Designing a Minibinder for S-Adenosylmethionine Decarboxylase Proenzyme

A face made largely of β-strands offers a binder an awkward chemical mixture. On this S-adenosylmethionine decarboxylase proenzyme from Planctomycetaceae, aromatic rings and aliphatic side chains lay among histidines and carboxylates. The problem was to cover the nonpolar surface without leaving polar groups buried and unpaired. All structures and binding outcomes here were computed, not measured.

Target: MEHLGQHVIIELWGCQESVINDAALVRTAMLDAVRAANATLLDLNVHMFSPHGVTGVAVLSESHLSVHSWPEYGYVAADVFTCGNTTKPQAAAETLKRHFGSTHTVVTELRRGEFPKPAPSSAKAGKKKHNRPALAEPAAV

Starting binder, 66 residues: GMTRLEFALRFFLRQAGFSPREVRRYGRRAARKFADEPPRAVALFMDLVHEPPEERERRVEAILAQ

Modelled complex:
């Protein structure tokens, strides 16, 4: 079964406070994450909040990547939404983990635009992803 | 202006498909309710993006009612 998009929700705990409170370092991490995801960047905005905290939003040709930091908790909430079969949103998550020095990262993946199944009894849509299957299923199609 | 938390919550409400009015209303309510626990609020609202359209309003009201 093919899907139209892939959405990765990322919570990064134990991040280095000085890094996630630095707009330039967050910007660099996001640029690297977009490259790692094999996505095309259209625009990137990074905003510093007072007294601390950074929010960045990258507009991609078919979606986005966002980062929202709480340095006082060592926490970053991020999401990566990509479309198509050539993007690698999990690689973006690993890139952010490295840049921010996260010691505990939670990643949840959802596929979007999946066709409804005739028998919804065991629908695995939503959050069921440990490994990303190449092309998901043995194709009868 | 807008707080860091409200900005993030509005971002995810918009991604979940709420109207501009709903985004402003729910974002403001949620930011006030969760002012002391931003990571929990953001995690809850990120999950709204995964909710089917017919359930998202019920979910956000449940989050705000807890």
């Amino acid at each position: 079964m093919e899907h139209l998009g892939q959405h990765v929700i990322i919570e990064l705990w134990g991040c280095q406070e000085s890094v996630i409170n630095d707009a330039a370092l967050v910007r660099t991490a996001m640029l690297d994450a977009v490259r790692a995801a094999n996505a095309t960047l259209l625009d990137l905005n990074v905003h510093m909040f007072s007294p601390h905290g950074v929010t960045g939003v990258a507009v991609l040709s078919e979606s986005h990547l966002s980062v929202h930091s709480w340095p006082e908790y060592g926490y970053v909430a991020a999401d990566v939404f990509t479309c198509g079969n050539t993007t690698k949103p999990q690689a973006a998550a690993e890139t952010l983990k490295r840049h921010f020095g996260s010691t505990h990262t939670v990643v949840t993946e959802l596929r979007r635009g999946e066709f409804p199944k005739p028998a919804p009894s065991s629908a695995k849509a939503g959050k069921k992803k440990h490994n990303r299957p190449a092309l998901a299923e043995p194709a009868a199609v | 202006g807008m707080t860091r938390l409200e900005f993030a919550l509005r971002f995810f409400l918009r991604q979940a498909g709420f109207s501009p009015r709903e985004v402003r209303r729910y974002g403001r309510r949620a930011a006030r309710k969760f002012a002391d626990e931003p990571p929990r609020a953001v995690a809850l609202f990120m999950d709204l993006v995964h909710e089917p359209p017919e359930e998202r309003e019920r979910r956000v009201e449940a989050i705000l009612a807890q």

The binder met this face with helices 1 and 3. Each design was built on the running best, initially the starting binder, and compared with it.

1. R4I — predicted call: far worse. In helix 1, the binder's Arg4 had packed against target Phe49, His52 and Trp70, hydrogen-bonded to His52 and formed a salt bridge with Glu72. Isoleucine cannot make those polar interactions, which may have mattered in this background. The variant had no reliable pose to inspect.

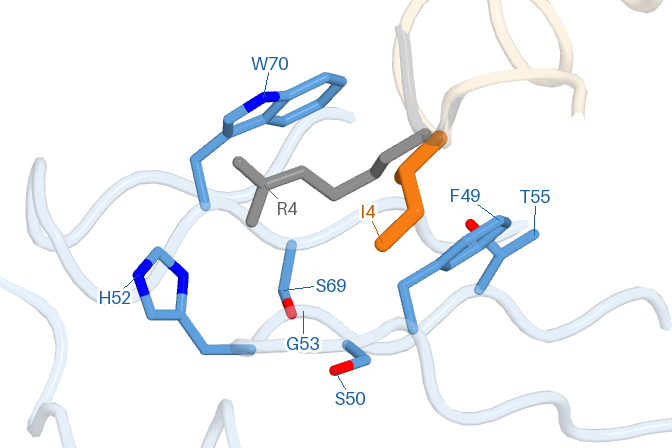
R4I overlaid on the earlier pose near Phe49, His52 and Trp70, with the old side chain gray, the new one orange and target residues blue. The close-ups each come from a single predicted structure, whose polar contacts are dashed; the discussion ignores those that don't recur across predictions.

2. For the R4F variant, we'd expect binding to be much weaker than the running best's. A phenyl ring might have suited the target's neighboring aromatics, but it too lacked arginine's charge and hydrogen-bond donors. No trustworthy complex emerged.

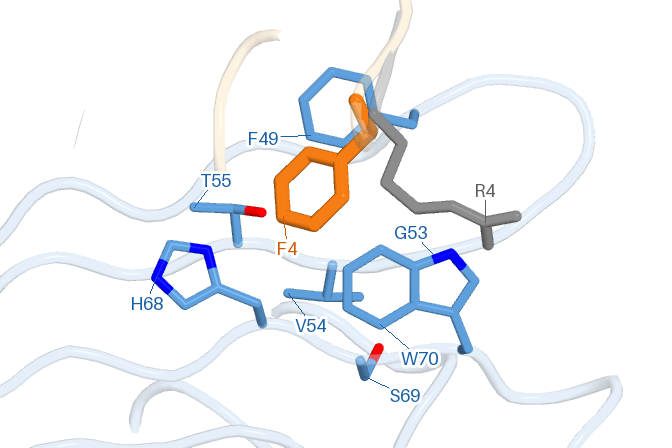
R4F overlaid on the earlier pose, near target Phe49, His68 and Trp70.

3. In the R4I/R29E/D47S variant, predicted recognition of the target was better. The binder shifted, and Ile4 lay against target Phe49, Gly53, Val54 and Trp70, exchanging polar bonds for nonpolar packing, while binder Met46 left target Glu11. Since R4I alone had fared badly, one or both companion mutations evidently mattered, although neither position made steady target contact. This became the running best.

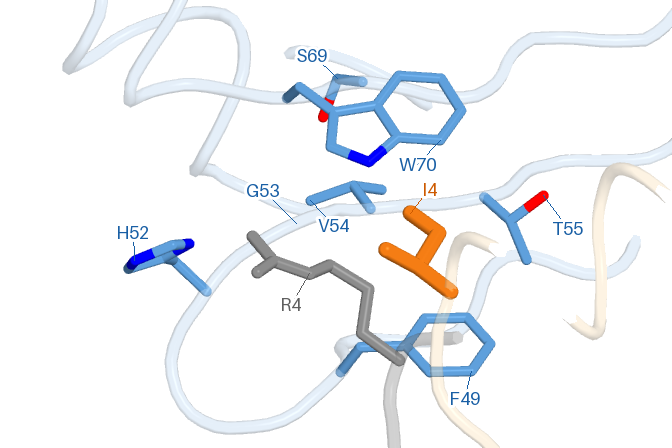
R4I among target Phe49, Gly53, Val54 and Trp70.

4. D36Y — predicted call: far worse. The binder's Asp36, in a loop, had only grazed target Tyr73, and the variant could not be placed with confidence. A bulky ring may have disturbed the loop, but so slight a contact did not explain the result.

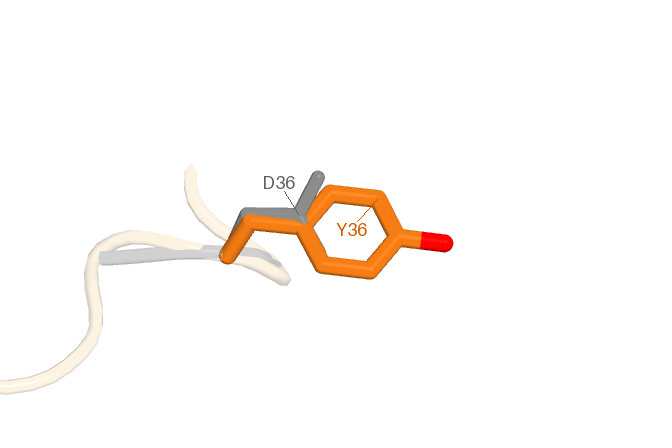
D36Y overlaid on the earlier pose, with no target residue close enough to draw.

5. For A16V/V42I/A43K, we'd expect much weaker binding than the running best's. In helix 3, Ile42 kept valine's contact with target Trp70 but met Tyr75 in place of Ala77. Binder position 16 made no steady contact, and position 43 still only brushed target Glu11. As the pose moved, binder Val49 reached target Leu110, but binder Phe11 and Phe12 both lost target His68. Added bulk may have displaced helix 1, though no single mutation could be blamed.

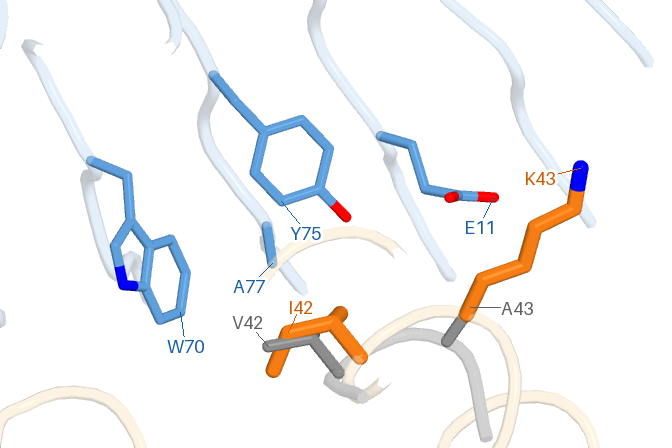
V42I and A43K with target Glu11, Trp70, Tyr75 and Ala77.

6. In the H50L variant, modelled recognition of the target was better. The pose shifted, yet Leu50 in helix 3 touched the same target residues as histidine had, Ile9 and Leu110. Those aliphatic partners offer an imidazole no side-chain hydrogen bonds, so leucine was probably the better chemical match. H50L was carried forward.

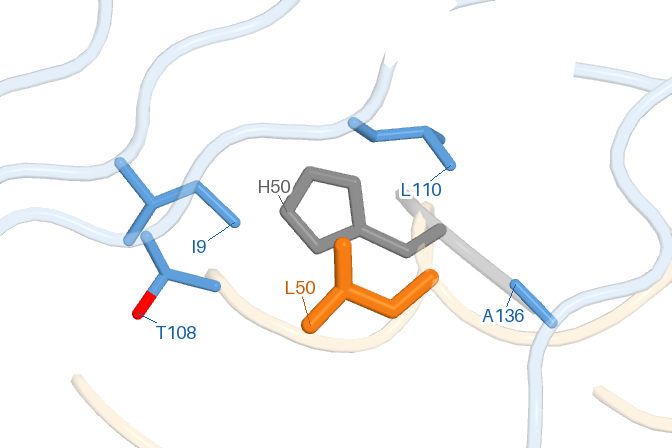
H50L near target Ile9, Thr108 and Leu110, with the old binder overlaid on the new pose.

7. I4Q/P38D/V42P — predicted call: far worse. No dependable pose was found. Binder Ile4, Pro38 and Val42 had all rested on target Trp70. The mutations brought an amide and a carboxylate to that aromatic surface and put a proline inside helix 3, where it could break backbone hydrogen bonding. Any of these might have been costly.

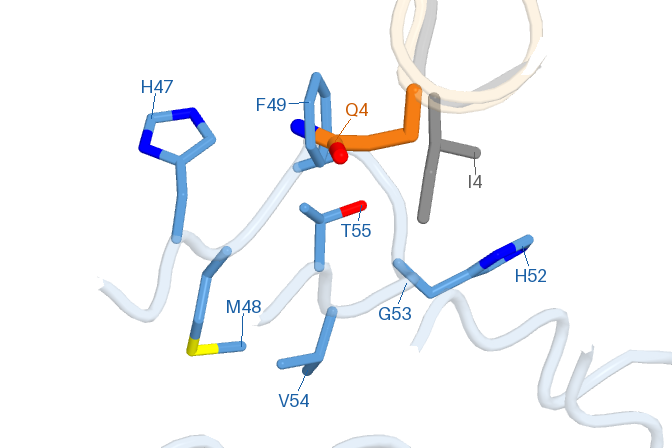
I4Q overlaid on the earlier pose, near target Phe49, Gly53 and Val54.

8. For I4R/E51L/A62E, we'd expect binding on par with the running best's. Arg4 recovered its hydrogen bonding to target His52 and its salt bridge with Glu72, but lacked isoleucine's contact with Val54. In the shifted pose, binder Phe7 also left target His68. Neither binder position 51 nor 62 engaged the target steadily. Position 4 thus seemed to accept either polar bonding or aliphatic packing, depending on the background. The running best kept Ile4.

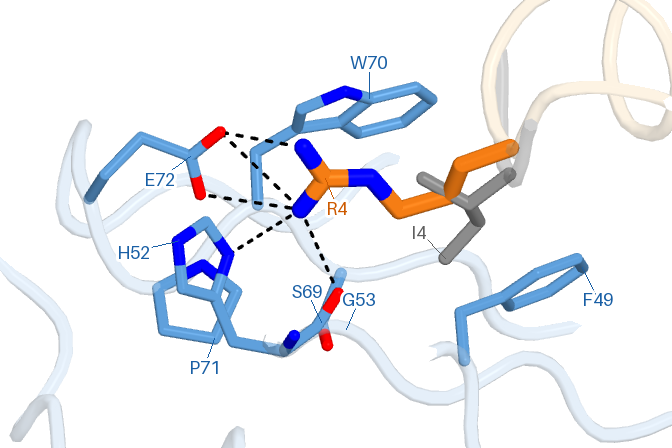
I4R with target Phe49, His52, Trp70 and Glu72.

9. In the R21A variant, predicted recognition of the target was intact. Position 21, in the binder's helix 2, had no lasting target contact as arginine or alanine. The pose moved, but the charge appeared dispensable. The mutation was not retained.

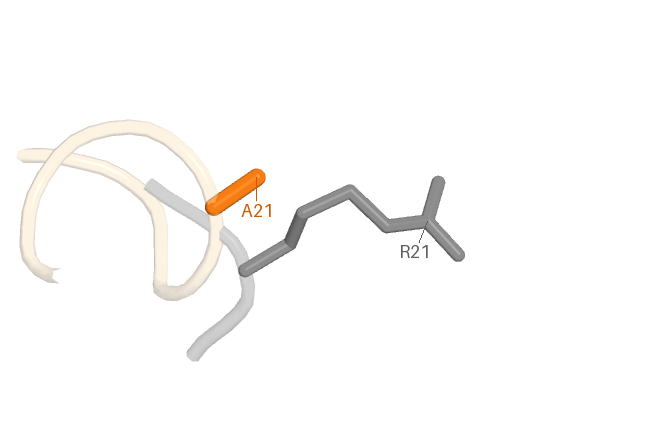
R21A, with no target residue near enough to draw.

10. L44E — predicted call: no real difference. Although it belonged to helix 3, binder position 44 made no steady target contact before or after, which probably explained why a new charge was tolerated despite a shift in pose. The running best stood.

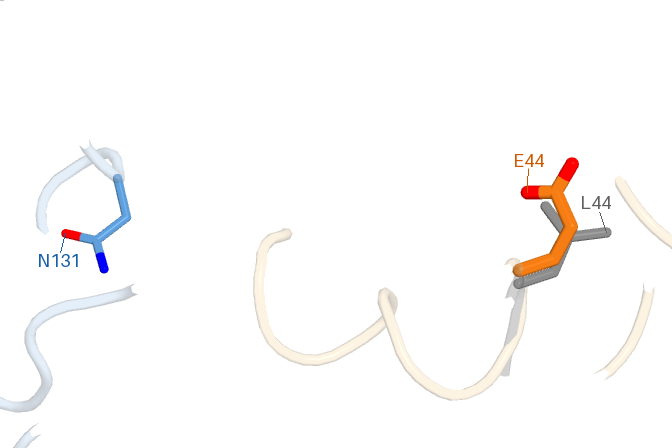
L44E with target Asn131.

11. For F18L/V42A/L44E, we'd expect stronger binding than the running best's. Ala42 kept target Trp70 while giving up valine's contacts with Tyr75 and Ala77. The binder resettled, its Met46 gaining target Ala78 and its Phe12 losing target Asp79. Binder positions 18 and 44 stayed without steady contact. A smaller residue at 42 may have let helix 3 sit more comfortably, and L44E alone had been neutral, but V42A was never separated from F18L. All three mutations were carried forward.

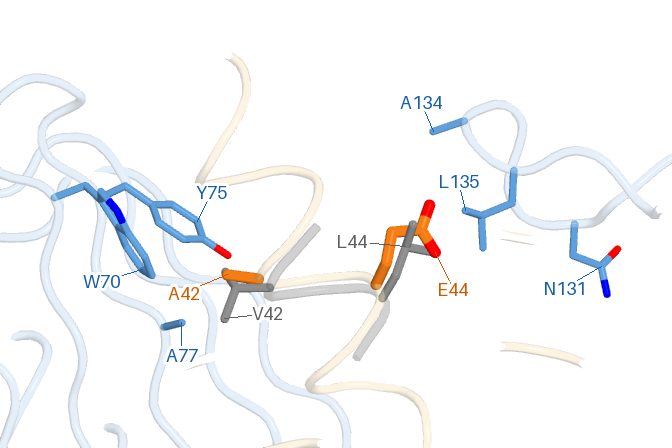
V42A and L44E with target Trp70, Tyr75, Ala77 and Asn131.

12. In the A8K/D36N/L50R variant, modelled recognition of the target was far poorer. Binder Ala8 had fitted against target His68 and Trp70. Lysine left His68, reached Phe49 and hydrogen-bonded to the backbone of Ser69, while the shifted binder's Ile4 lost target Gly53, Val54 and Trp70. Asn36 lacked the backbone hydrogen bond that Asp36 by then made to target Tyr73, and Arg50 kept target Leu110 but lost Thr108. Long, charged side chains plausibly suited neither 8 nor 50, though the effects could not be separated.

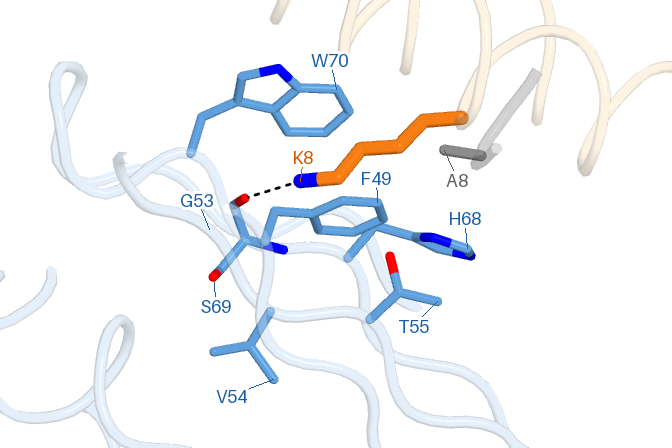
A8K near target Phe49, His68, Ser69 and Trp70.

13. I4T/F11S/D36L — predicted call: far worse. Binder Phe11 had spanned target Val57, His64, Ser66 and His68, a surface much too broad for serine. Threonine also offered less nonpolar area than Ile4, and leucine might have altered the loop that bonded to target Tyr73. Without a credible pose, these explanations remained conjecture.

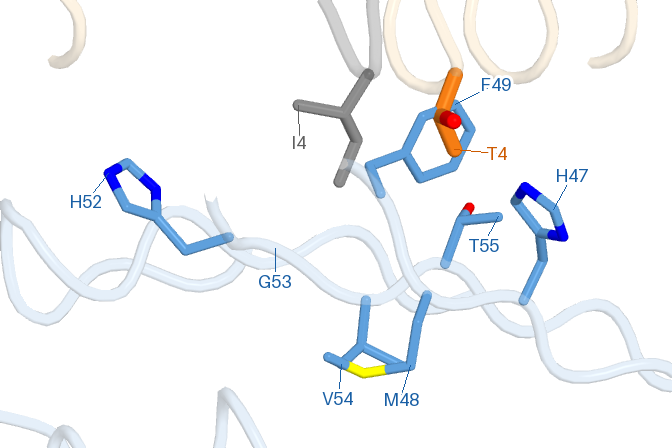
I4T overlaid on the earlier pose, near target Phe49, Gly53 and Val54.

14. For L5F/F7M/P39S, we'd expect far weaker binding than the running best's. Binder Leu5 had touched target Trp70, Phe7 had covered Phe49, Thr55 and His68, and Pro39 had nestled against Trp13, Tyr73 and Tyr75. Proline rings pack well on aromatic faces, so serine was a plausible liability, as was reshaping the helix 1 contacts. The prediction gave no convincing arrangement in which to distinguish them.

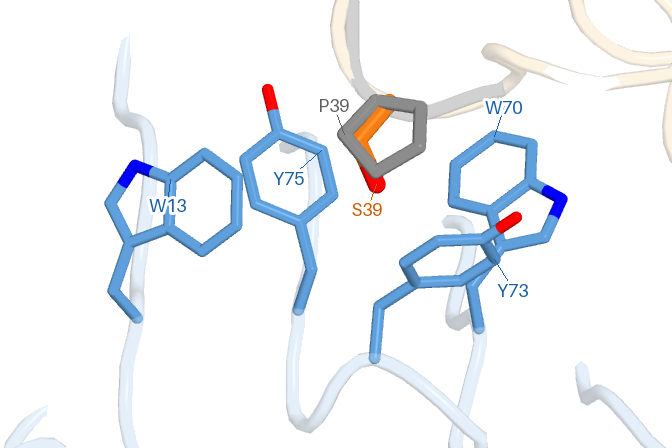
P39S overlaid on the earlier pose, with target Trp13, Trp70, Tyr73 and Tyr75.

15. In the P38A variant, predicted recognition of the target was preserved. At the start of helix 3, alanine kept proline's contact with target Trp70 but lost Tyr73, while binder Gln15 gained a hydrogen bond to target Asp79. A small nonpolar group apparently sufficed here. Pro38 remained in the running best.

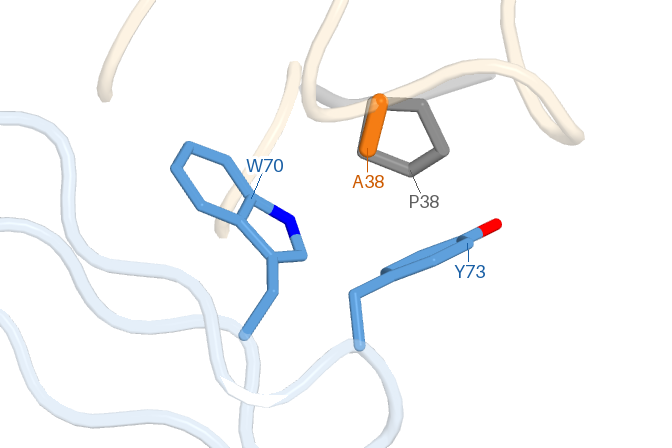
P38A beside target Trp70 and Tyr73.

16. M2W/R40F/V49M — predicted call: far worse. Binder Val49 had packed on target His7, whereas methionine found no steady partner. Neither did the new aromatics at 2 and 40, although Met2 had grazed target Phe49. The pose shifted, and binder Phe11 and Gln15 both lost target His64. Larger hydrophobic residues had brought less contact, with the responsible mutation unresolved.

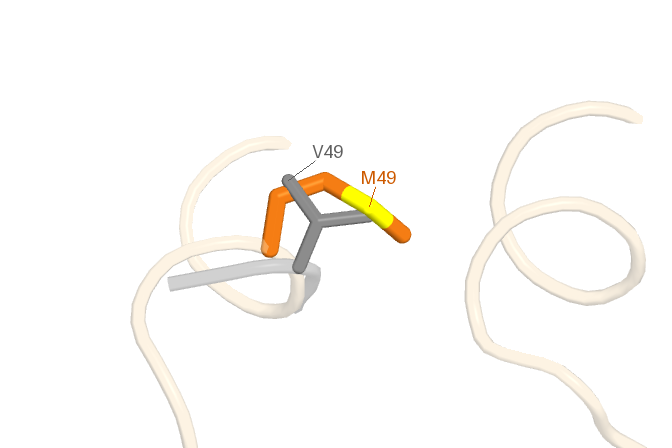
V49M, with the old binder overlaid on the new pose and no target residue close enough to draw.

17. For F12H/P39L/Q66L, we'd expect much weaker binding than the running best's. No pose was secure enough to interpret. Histidine made the binder's contact with target His68 more polar, and leucine replaced the compact proline beside target Trp13, Tyr73 and Tyr75. These were likelier causes than the change at terminal Gln66, which had made no steady contact.

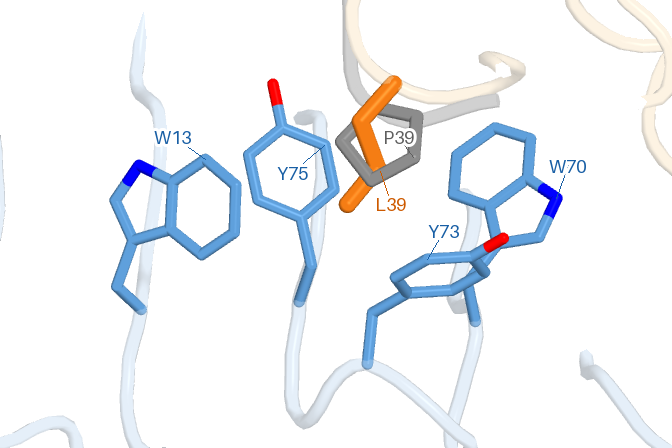
P39L overlaid on the earlier pose, with target Trp13, Trp70, Tyr73 and Tyr75.

The best design overall was design 11, carrying R4I/F18L/R29E/V42A/L44E/D47S/H50L. It had a confidently modelled interface and was predicted to bind far better than the starting binder.

Final binder: GMTILEFALRFFLRQAGLSPREVRRYGREAARKFADEPPRAAAEFMSLVLEPPEERERRVEAILAQ

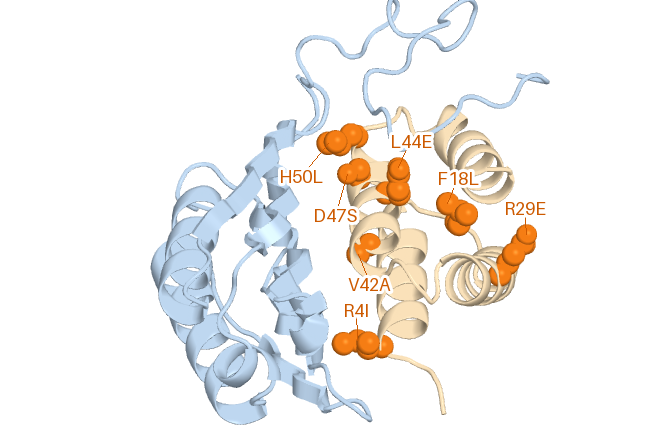
The final complex, with the target pale blue, the binder pale orange and side chains that differ from the start shown as orange spheres.

The predictions favored a largely nonpolar binder face, closely fitted around target Trp70 and His68. On helix 1, this meant Ile4 or Arg4 according to background, Leu5 on Trp70, a small Ala8, and phenylalanines at 7, 11 and 12 around His68. Polar support came from binder Gln15 bonding to target His64 and from the binder's backbone at Asp36 bonding to target Tyr73.

On helix 3, they favored proline or alanine at 38, Pro39 against the target's aromatic cluster, and a small residue at 42. Met46 and Val49 covered the target's strands, and leucine was preferred to histidine at 50, beside target Leu110. Binder Arg56 remained near the like charge of target Arg112, an untested possible weakness.

The predictions disfavored tyrosine at 36 and, in the starting background, a lone hydrophobic replacement of Arg4. They also argued against charge at 8 or 50, extra bulk at 42 or 49, and loss of the rings at 11 or 39, although that evidence came only from designs with several mutations.